User: The target is a bacterial DUF1203 domain-containing protein.

Target sequence: MTYQISGLKADAFTHLYGQNERYLKQHGVMRLKVENAPGYPDRISLRDIPAGETALLINHLYQPARTPYYGSHAIYLWEHCTQQGIYINALPPVMTHRLLSLRGFDVQDLLIQADVCEGKAADEMITHFFSHPTVRYIQVHNARQGCYSCRVDRCE

Starting minibinder sequence: GDQEVLRPVLAMMPYFHNSDGELENFDDSAGEPQQAYQAAFDLGMAFLEGDYERARALIRQLRPIFERARNAKLLAYLDEFEAKLEAYEAQ

The two are predicted to dock like this:
Amino acid sequence: MTYQISGLKADAFTHLYGQNERYLKQHGVMRLKVENAPGYPDRISLRDIPAGETALLINHLYQPARTPYYGSHAIYLWEHCTQQGIYINALPPVMTHRLLSLRGFDVQDLLIQADVCEGKAADEMITHFFSHPTVRYIQVHNARQGCYSCRVDRCE
Amino acid sequence: GDQEVLRPVLAMMPYFHNSDGELENFDDSAGEPQQAYQAAFDLGMAFLEGDYERARALIRQLRPIFERARNAKLLAYLDEFEAKLEAYEAQ
Repeated sequence: MTYQISGLKADAFTHLYGQNERYLKQHGVMRLKVENAPGYPDRISLRDIPAGETALLINHLYQPARTPYYGSHAIYLWEHCTQQGIYINALPPVMTHRLLSLRGFDVQDLLIQADVCEGKAADEMITHFFSHPTVRYIQVHNARQGCYSCRVDRCE
Repeated sequence: GDQEVLRPVLAMMPYFHNSDGELENFDDSAGEPQQAYQAAFDLGMAFLEGDYERARALIRQLRPIFERARNAKLLAYLDEFEAKLEAYEAQ
């Protein structure tokens, strides 16, 4: 089977790029300079933001479905990033060195499977989740702090 | 201005996204990693919104977590922010 891991589309966030601090404050956004890497996982490219670059910290609605699993969390974005991370049967850099919480959802956006794994083992765990035909997609979070990371879909 | 006061809060945030060692003594069964991360984000937002009473409450929530974990770096950032907030309000 084939799966795809996707970052967020930049189009949803480009209105925040290059704006002054007053505009960002009005939108609930915090800007910072990245001093060290890793530590600032970009949710668009799914790469850790390099030292010297600028990050935006925002509250993102990662599960907008009107179910009990409706949810948002603080995420980092690499300011000015336009390239969405797309990984086919491959793990993005932000996943491989972190402990992950995988959350499998059905077509009704209800949580039907969940587990925790080391990032290096995520390929096997994703494959296991998708061995159950009712799992439509997976949302990946960092396990301990709970922040949203990325989405995994089946490829046909 | 605001960025200088906020800087210590922003410096805490990557400690929650790196590997195990930075959260070593946090109590997972009590949900401390998630609680601390959420409180740190809310602390930054409370400051930006001018809700300094809430900001101080979030400092009081965070301090015992960081103290129990014996995390000197996070405590230092929290101390730095508290001092900057107090100076900022006095202006």

Model: All structures and binding outcomes here are computed predictions rather than measurements.

User: What do N18->D and F41->Y do to the starting binder?

Model: Loop residue N18 grazes target P38, G39 and R98, while F41 in helix 2 rests against target M30, L57, I58, N59 and A74. The pair is predicted to be tolerated, with no clear change, so the start is kept. D18 hydrogen-bonds to target G39 and Q145, and Y41 keeps the ring's packing while bonding to the backbone of target G28 and N59. These bonds may only repay the cost of displacing water.

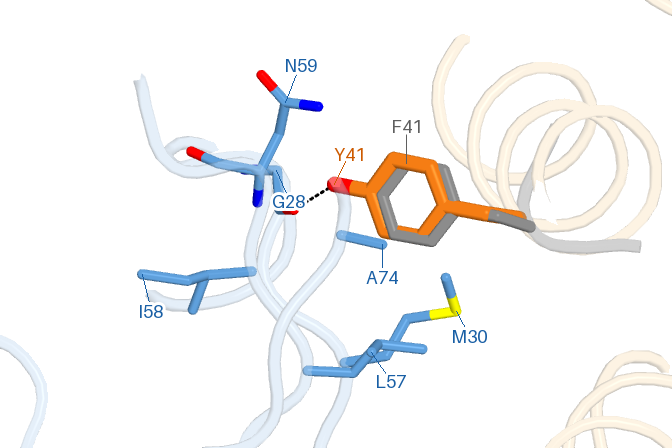
F41->Y, with the old side chain gray, the new one orange, and target residues including G28, M30 and N59 blue. Dashes in these pictures mark polar contacts in a single prediction; the discussion ignores those that don't recur across predictions.

User: What about F26->S and Y37->H?

Model: F26 in the loop brushes target R144. Y37 in helix 2 lies against target H73, A74, Q145 and C147 and bonds to A74's backbone. This design scores far below the start. Its placement is uncertain, but histidine may fill the tyrosine's site poorly.

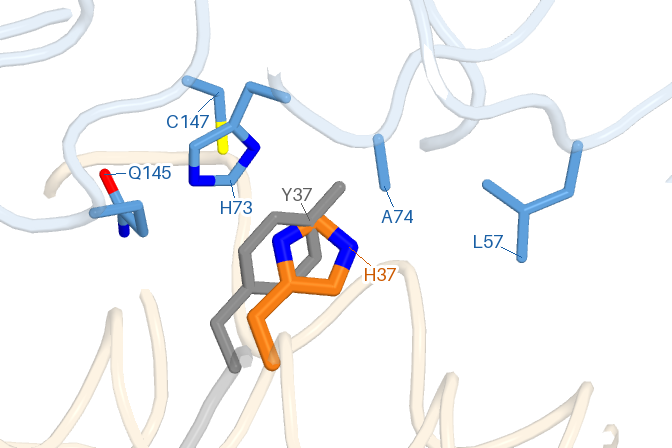
Y37->H beside target H73, A74, Q145 and C147.

User: How do H17->I and G44->I fare?

Model: H17 in helix 1 contacts target P41, Y76, R98 and C147, and G44 in helix 2 just reaches target M30. The result is a poorer predicted binder than the start, with no reliable bound structure. Position 17 may prefer a polar group, or isoleucine may crowd position 44.

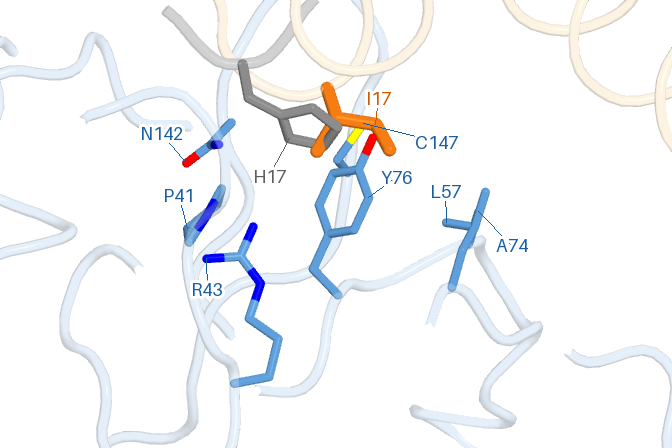
H17->I among target P41, R43, Y76 and C147.

User: And L10->Q with H17->E, both in helix 1?

Model: L10 leans on target M30 and L32, and H17 on target P41, Y76 and C147. Predicted affinity increases greatly, making this the best design so far. Q10 still touches L32 and hydrogen-bonds to the backbone of target R31. E17 keeps the histidine's packing, adding a salt bridge to target R43 and a hydrogen bond to target N142. Satisfying these polar partners probably helps, though neither substitution can be credited alone.

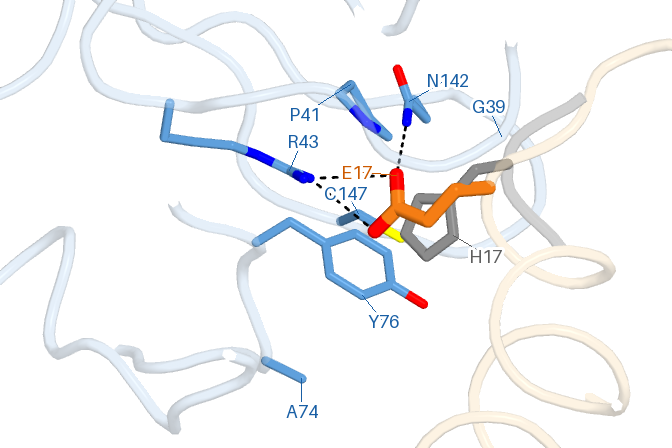
H17->E among target P41, R43, Y76 and N142.

User: With those carried forward, what do P14->L and N18->A do?

Model: P14 in helix 1 sits against target G39 and Y40, while N18 skims target P38. The calculation strongly disfavors the pair and cannot place the binder confidently. Proline's compact ring may fit this surface better than leucine.

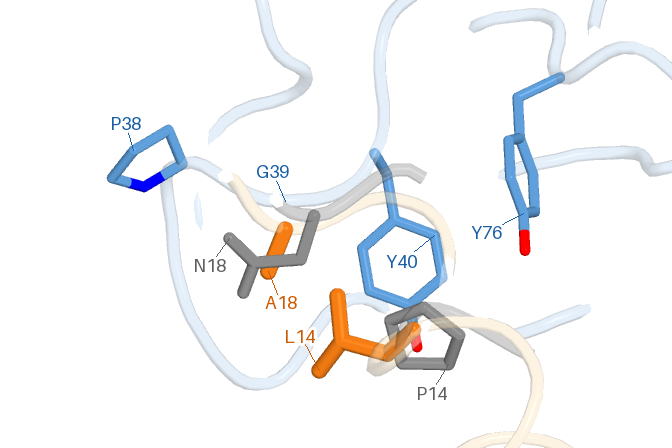
P14->L and N18->A near target P38, G39 and Y40.

User: What happens with D2->E and A11->K?

Model: Neither helix 1 residue has a steady target contact in the best design so far. The pair is predicted to be advantageous and is carried forward. E2 forms a salt bridge with target K25, and K11 with target E35. The longer side chains plausibly bring complementary charges within reach.

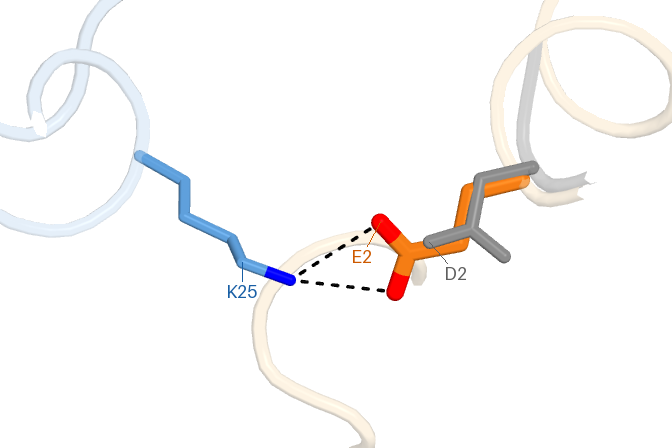
D2->E beside target K25.

User: How about E2->G and Q3->F, at the start of helix 1?

Model: E2 pairs with target K25, and Q3 lightly touches target E21. Predicted affinity decreases sharply. G2 loses the salt bridge, and F3 hardly engages E21. The lost charge pair may matter, and glycine may also loosen the helix.

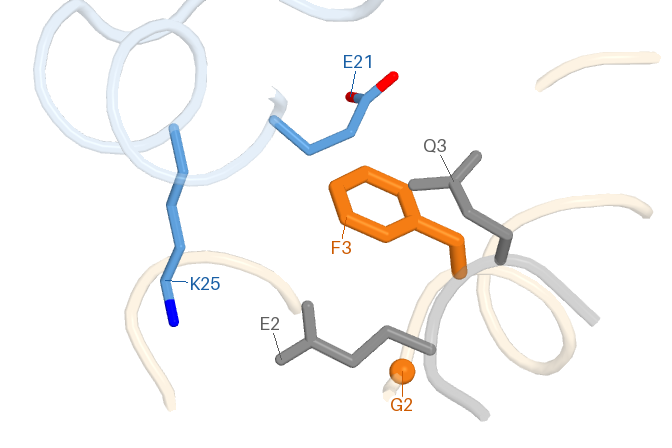
Q3->F and E2->G near target E21 and K25.

User: What follows from L23->H and Y37->M?

Model: Loop residue L23 makes a backbone hydrogen bond with target R144 and touches Q145, while Y37 rests on target H73 and C147. This is a much poorer predicted binder. H23 has no steady contact, M37 meets target A74, and the binder shifts, losing its bridges to target K25 and E35. The original side chains may help hold it in register.

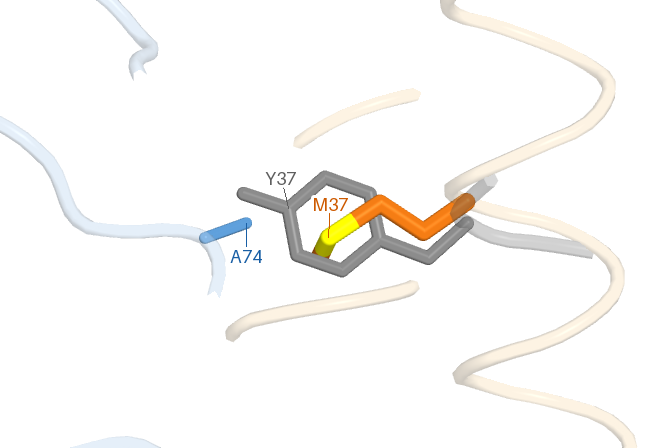
Y37->M near target A74, with the old binder overlaid on the new pose.

User: What if P14->V accompanies E17->I?

Model: P14 touches target G39 and Y40, and E17's contacts include the bridge to target R43. The design scores far below the best design so far. V14 retains only Y40, and I17 keeps the packing but loses the bridge, suggesting that hydrophobic contact cannot replace the charge here.

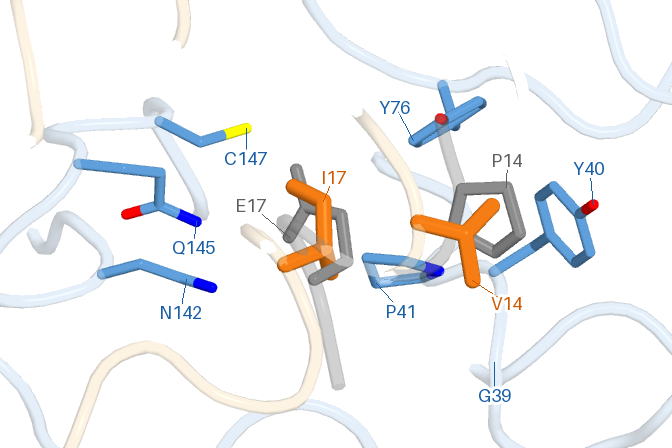
E17->I and P14->V near target G39, Y40, P41 and Y76.

User: And Q3->S with Q34->E?

Model: Q3 grazes target E21, and Q34 in helix 2 lies against target Q145. The pair is predicted to be very damaging. S3 has no steady partner, while E34 touches target Q145 and G146. Binder M13, F26 and M45 each lose a contact, but the local changes do not readily explain so large a drop.

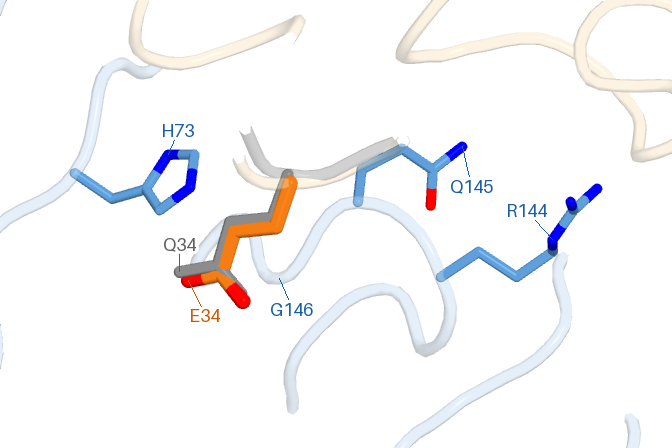
Q34->E beside target R144, Q145 and G146.

User: How do E2->D and M13->F compare?

Model: E2 bridges to target K25, while M13 in helix 1 nestles against target L32 and L57 and makes a backbone hydrogen bond with Y76. Predicted affinity decreases greatly, and no dependable pose emerges. A rigid ring may not fit where methionine can bend, and aspartate has less reach than glutamate.

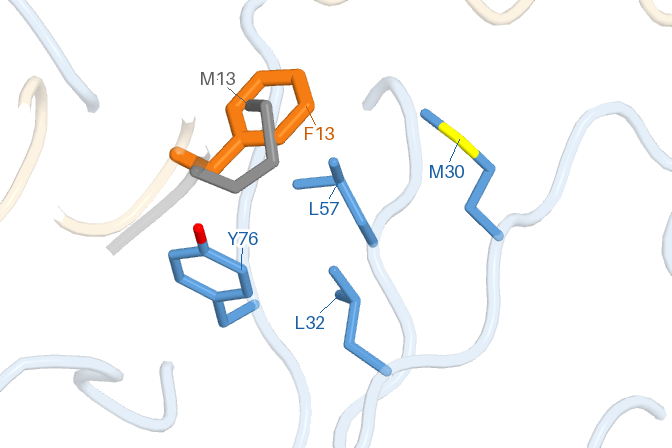
M13->F among target M30, L32, L57 and Y76.

User: What about V9->R and L23->E?

Model: V9 in helix 1 has no steady partner, and L23 contacts target R144 and Q145. This design is strongly disfavored by the calculation. Its new contacts are unresolved, though the result, like that with histidine, fits a preference for a nonpolar side chain at binder position 23.

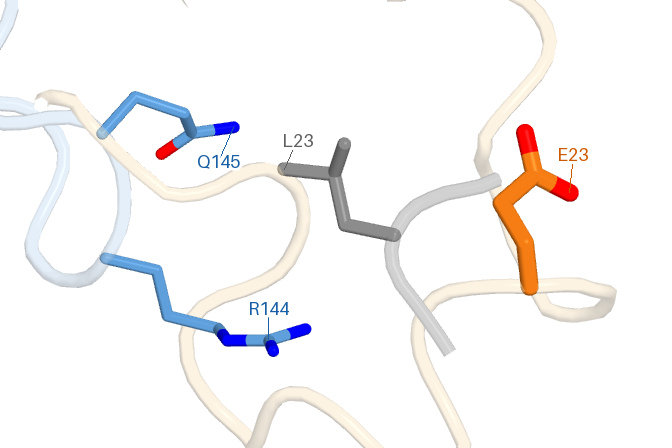
L23->E near target R144 and Q145, with the variant overlaid on the earlier pose.

User: What do K11->R and G21->A do?

Model: K11 pairs with target E35, while loop residue G21 makes no lasting target contact. The design scores below the best design so far. R11 keeps the bridge and A21 still has no partner, so these contacts leave the decline unexplained. Alanine might restrict a loop shape that glycine allows.

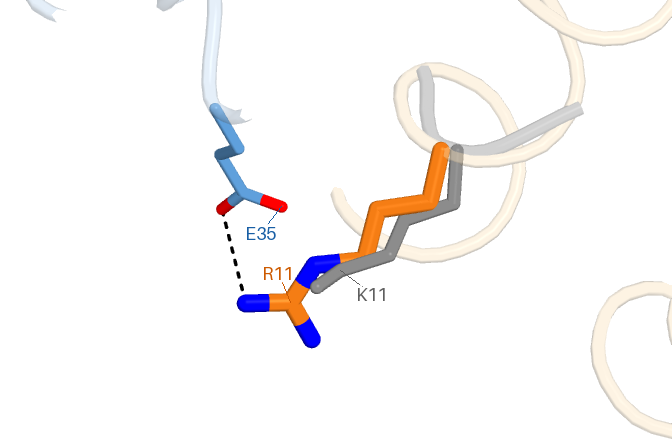
K11->R beside target E35.

User: And S19->D with Y37->F?

Model: S19 in the loop skims target H97 and R98, and Y37 rests on target H73 and C147. The pair is predicted to be damaging. F37 preserves that packing, and D19 adds hydrogen bonds to target Q145 and the L99 backbone. The contacts offer no clear cause, though burying aspartate or removing the hydroxyl could carry a cost.

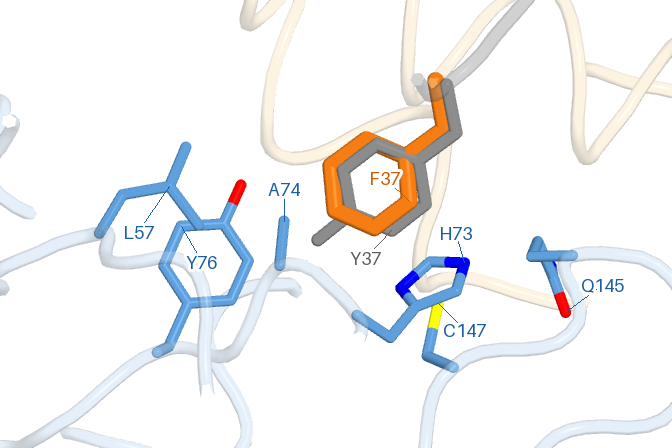
Y37->F among target H73, A74, Q145 and C147.

User: How does E17->V with P33->D fare?

Model: E17 bonds to target R43, R98 and N142, and P33 in helix 2 sits against target R144 and Q145. The result is a far poorer predicted binder, with uncertain placement. Valine cannot form a salt bridge, a likely cost, and losing proline's packing may add to it.

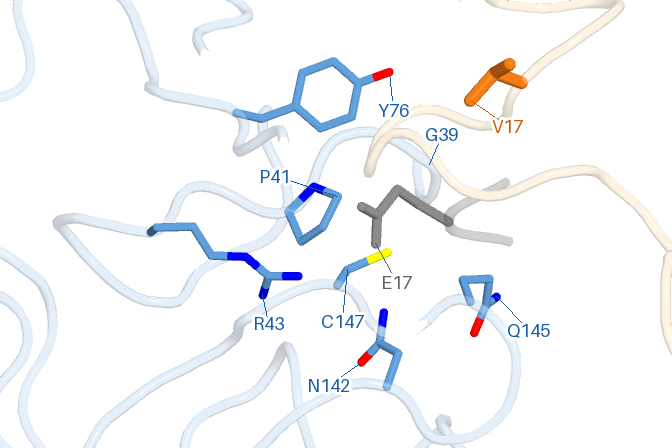
E17->V near target P41, R43 and N142, with the variant overlaid on the earlier pose.

User: What happens with D28->Y and M45->S?

Model: Loop residue D28 forms a salt bridge with target R144, and M45 in helix 2 covers target G28, V29 and M30. Predicted affinity decreases steeply. No trustworthy pose is available, but removing both a charge pair and a hydrophobic contact is a plausible cause.

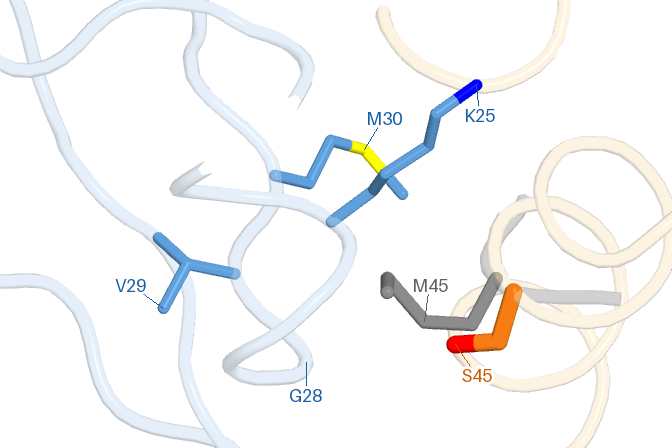
M45->S near target G28, V29 and M30, with the variant overlaid on the earlier pose.

User: What about E17->D and E49->W?

Model: E17 bridges to target R43 and lies against P41, Y76 and C147, while E49 in helix 2 has no steady contact. The calculation favors the pair, which becomes the best design so far. D17 instead touches target G39 and bridges to R98. W49 rests against target K25 and bonds to its backbone, and binder Y37 regains its bond to target A74. The gain may come from extending the interface while keeping an acid paired with an arginine, but the substitutions' shares are unknown.

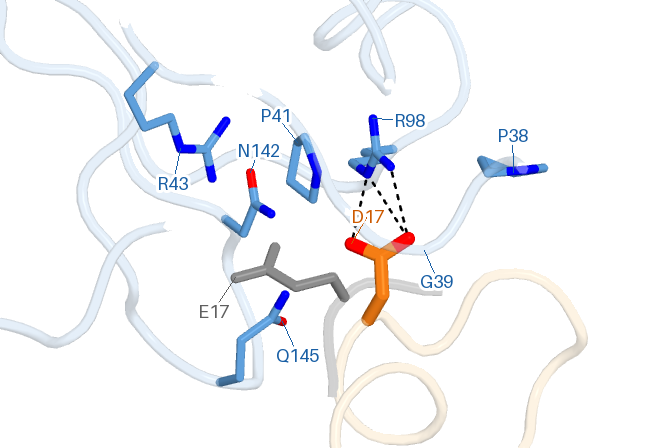
E17->D among target G39, R43 and R98.

User: From there, what do Q10->F and Q38->F do?

Model: Q10 bonds to the backbone of target R31 and touches L32, while Q38 in helix 2 brushes target N59 and A74. The pair is predicted to be highly damaging, leaving the bound arrangement unclear. Phenylalanine cannot make glutamine's side-chain hydrogen bond, and either ring could crowd the interface.

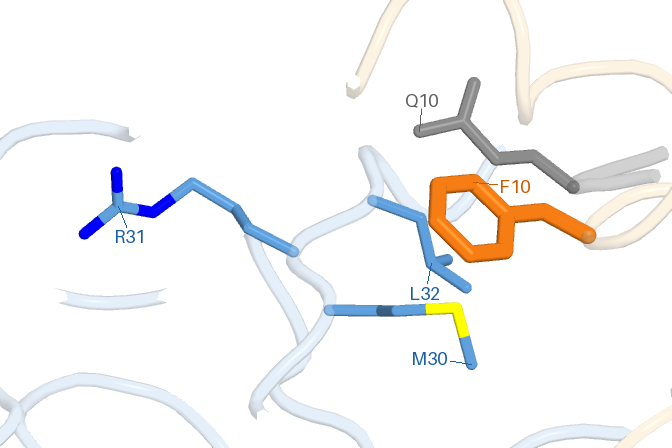
Q10->F beside target M30, R31 and L32.

User: Which design is best overall?

Model: The one carrying D2->E, L10->Q, A11->K, H17->D and E49->W. It is a far better predicted binder than the start, with a confidently modelled interface.

Final sequence: GEQEVLRPVQKMMPYFDNSDGELENFDDSAGEPQQAYQAAFDLGMAFLWGDYERARALIRQLRPIFERARNAKLLAYLDEFEAKLEAYEAQ

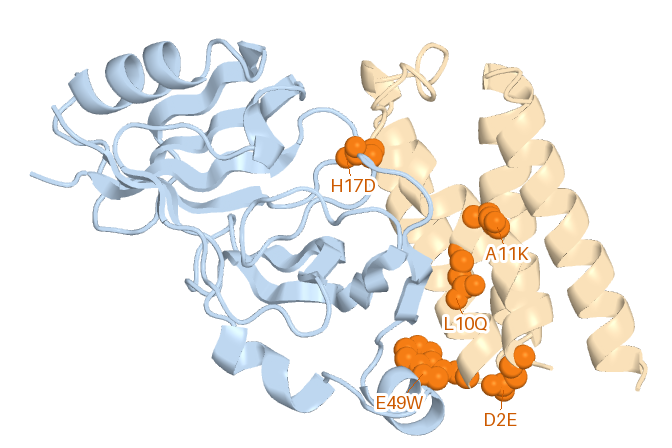
The final complex, with the target pale blue, the binder pale orange and side chains that differ from the start as orange spheres.

User: What does this target want from a binder?

Model: The predictions favor a hydrophobic center surrounded by matched polar contacts, though paired substitutions make each position's preference an inference. Binder M13, F41 and M45 cover the target patch around M30, L32 and L57, with tyrosine tolerated at 41. Compact P14 suits target G39 and Y40, and aromatic Y37 suits target H73 and A74.

Around that center, they favor an acid at binder position 17 for target R43 or R98, glutamate at 2 for target K25, lysine at 11 for target E35, and L23 and D28 beside target R144. Glutamine at 10 and tryptophan at 49 combine packing with hydrogen bonds to the target's backbone.

They disfavor designs that put a hydrophobic residue at binder position 17, add phenylalanine at 10 or 13, replace P14, L23 or Y37, or remove salt bridges. Extra hydrogen bonds alone do not ensure higher predicted affinity.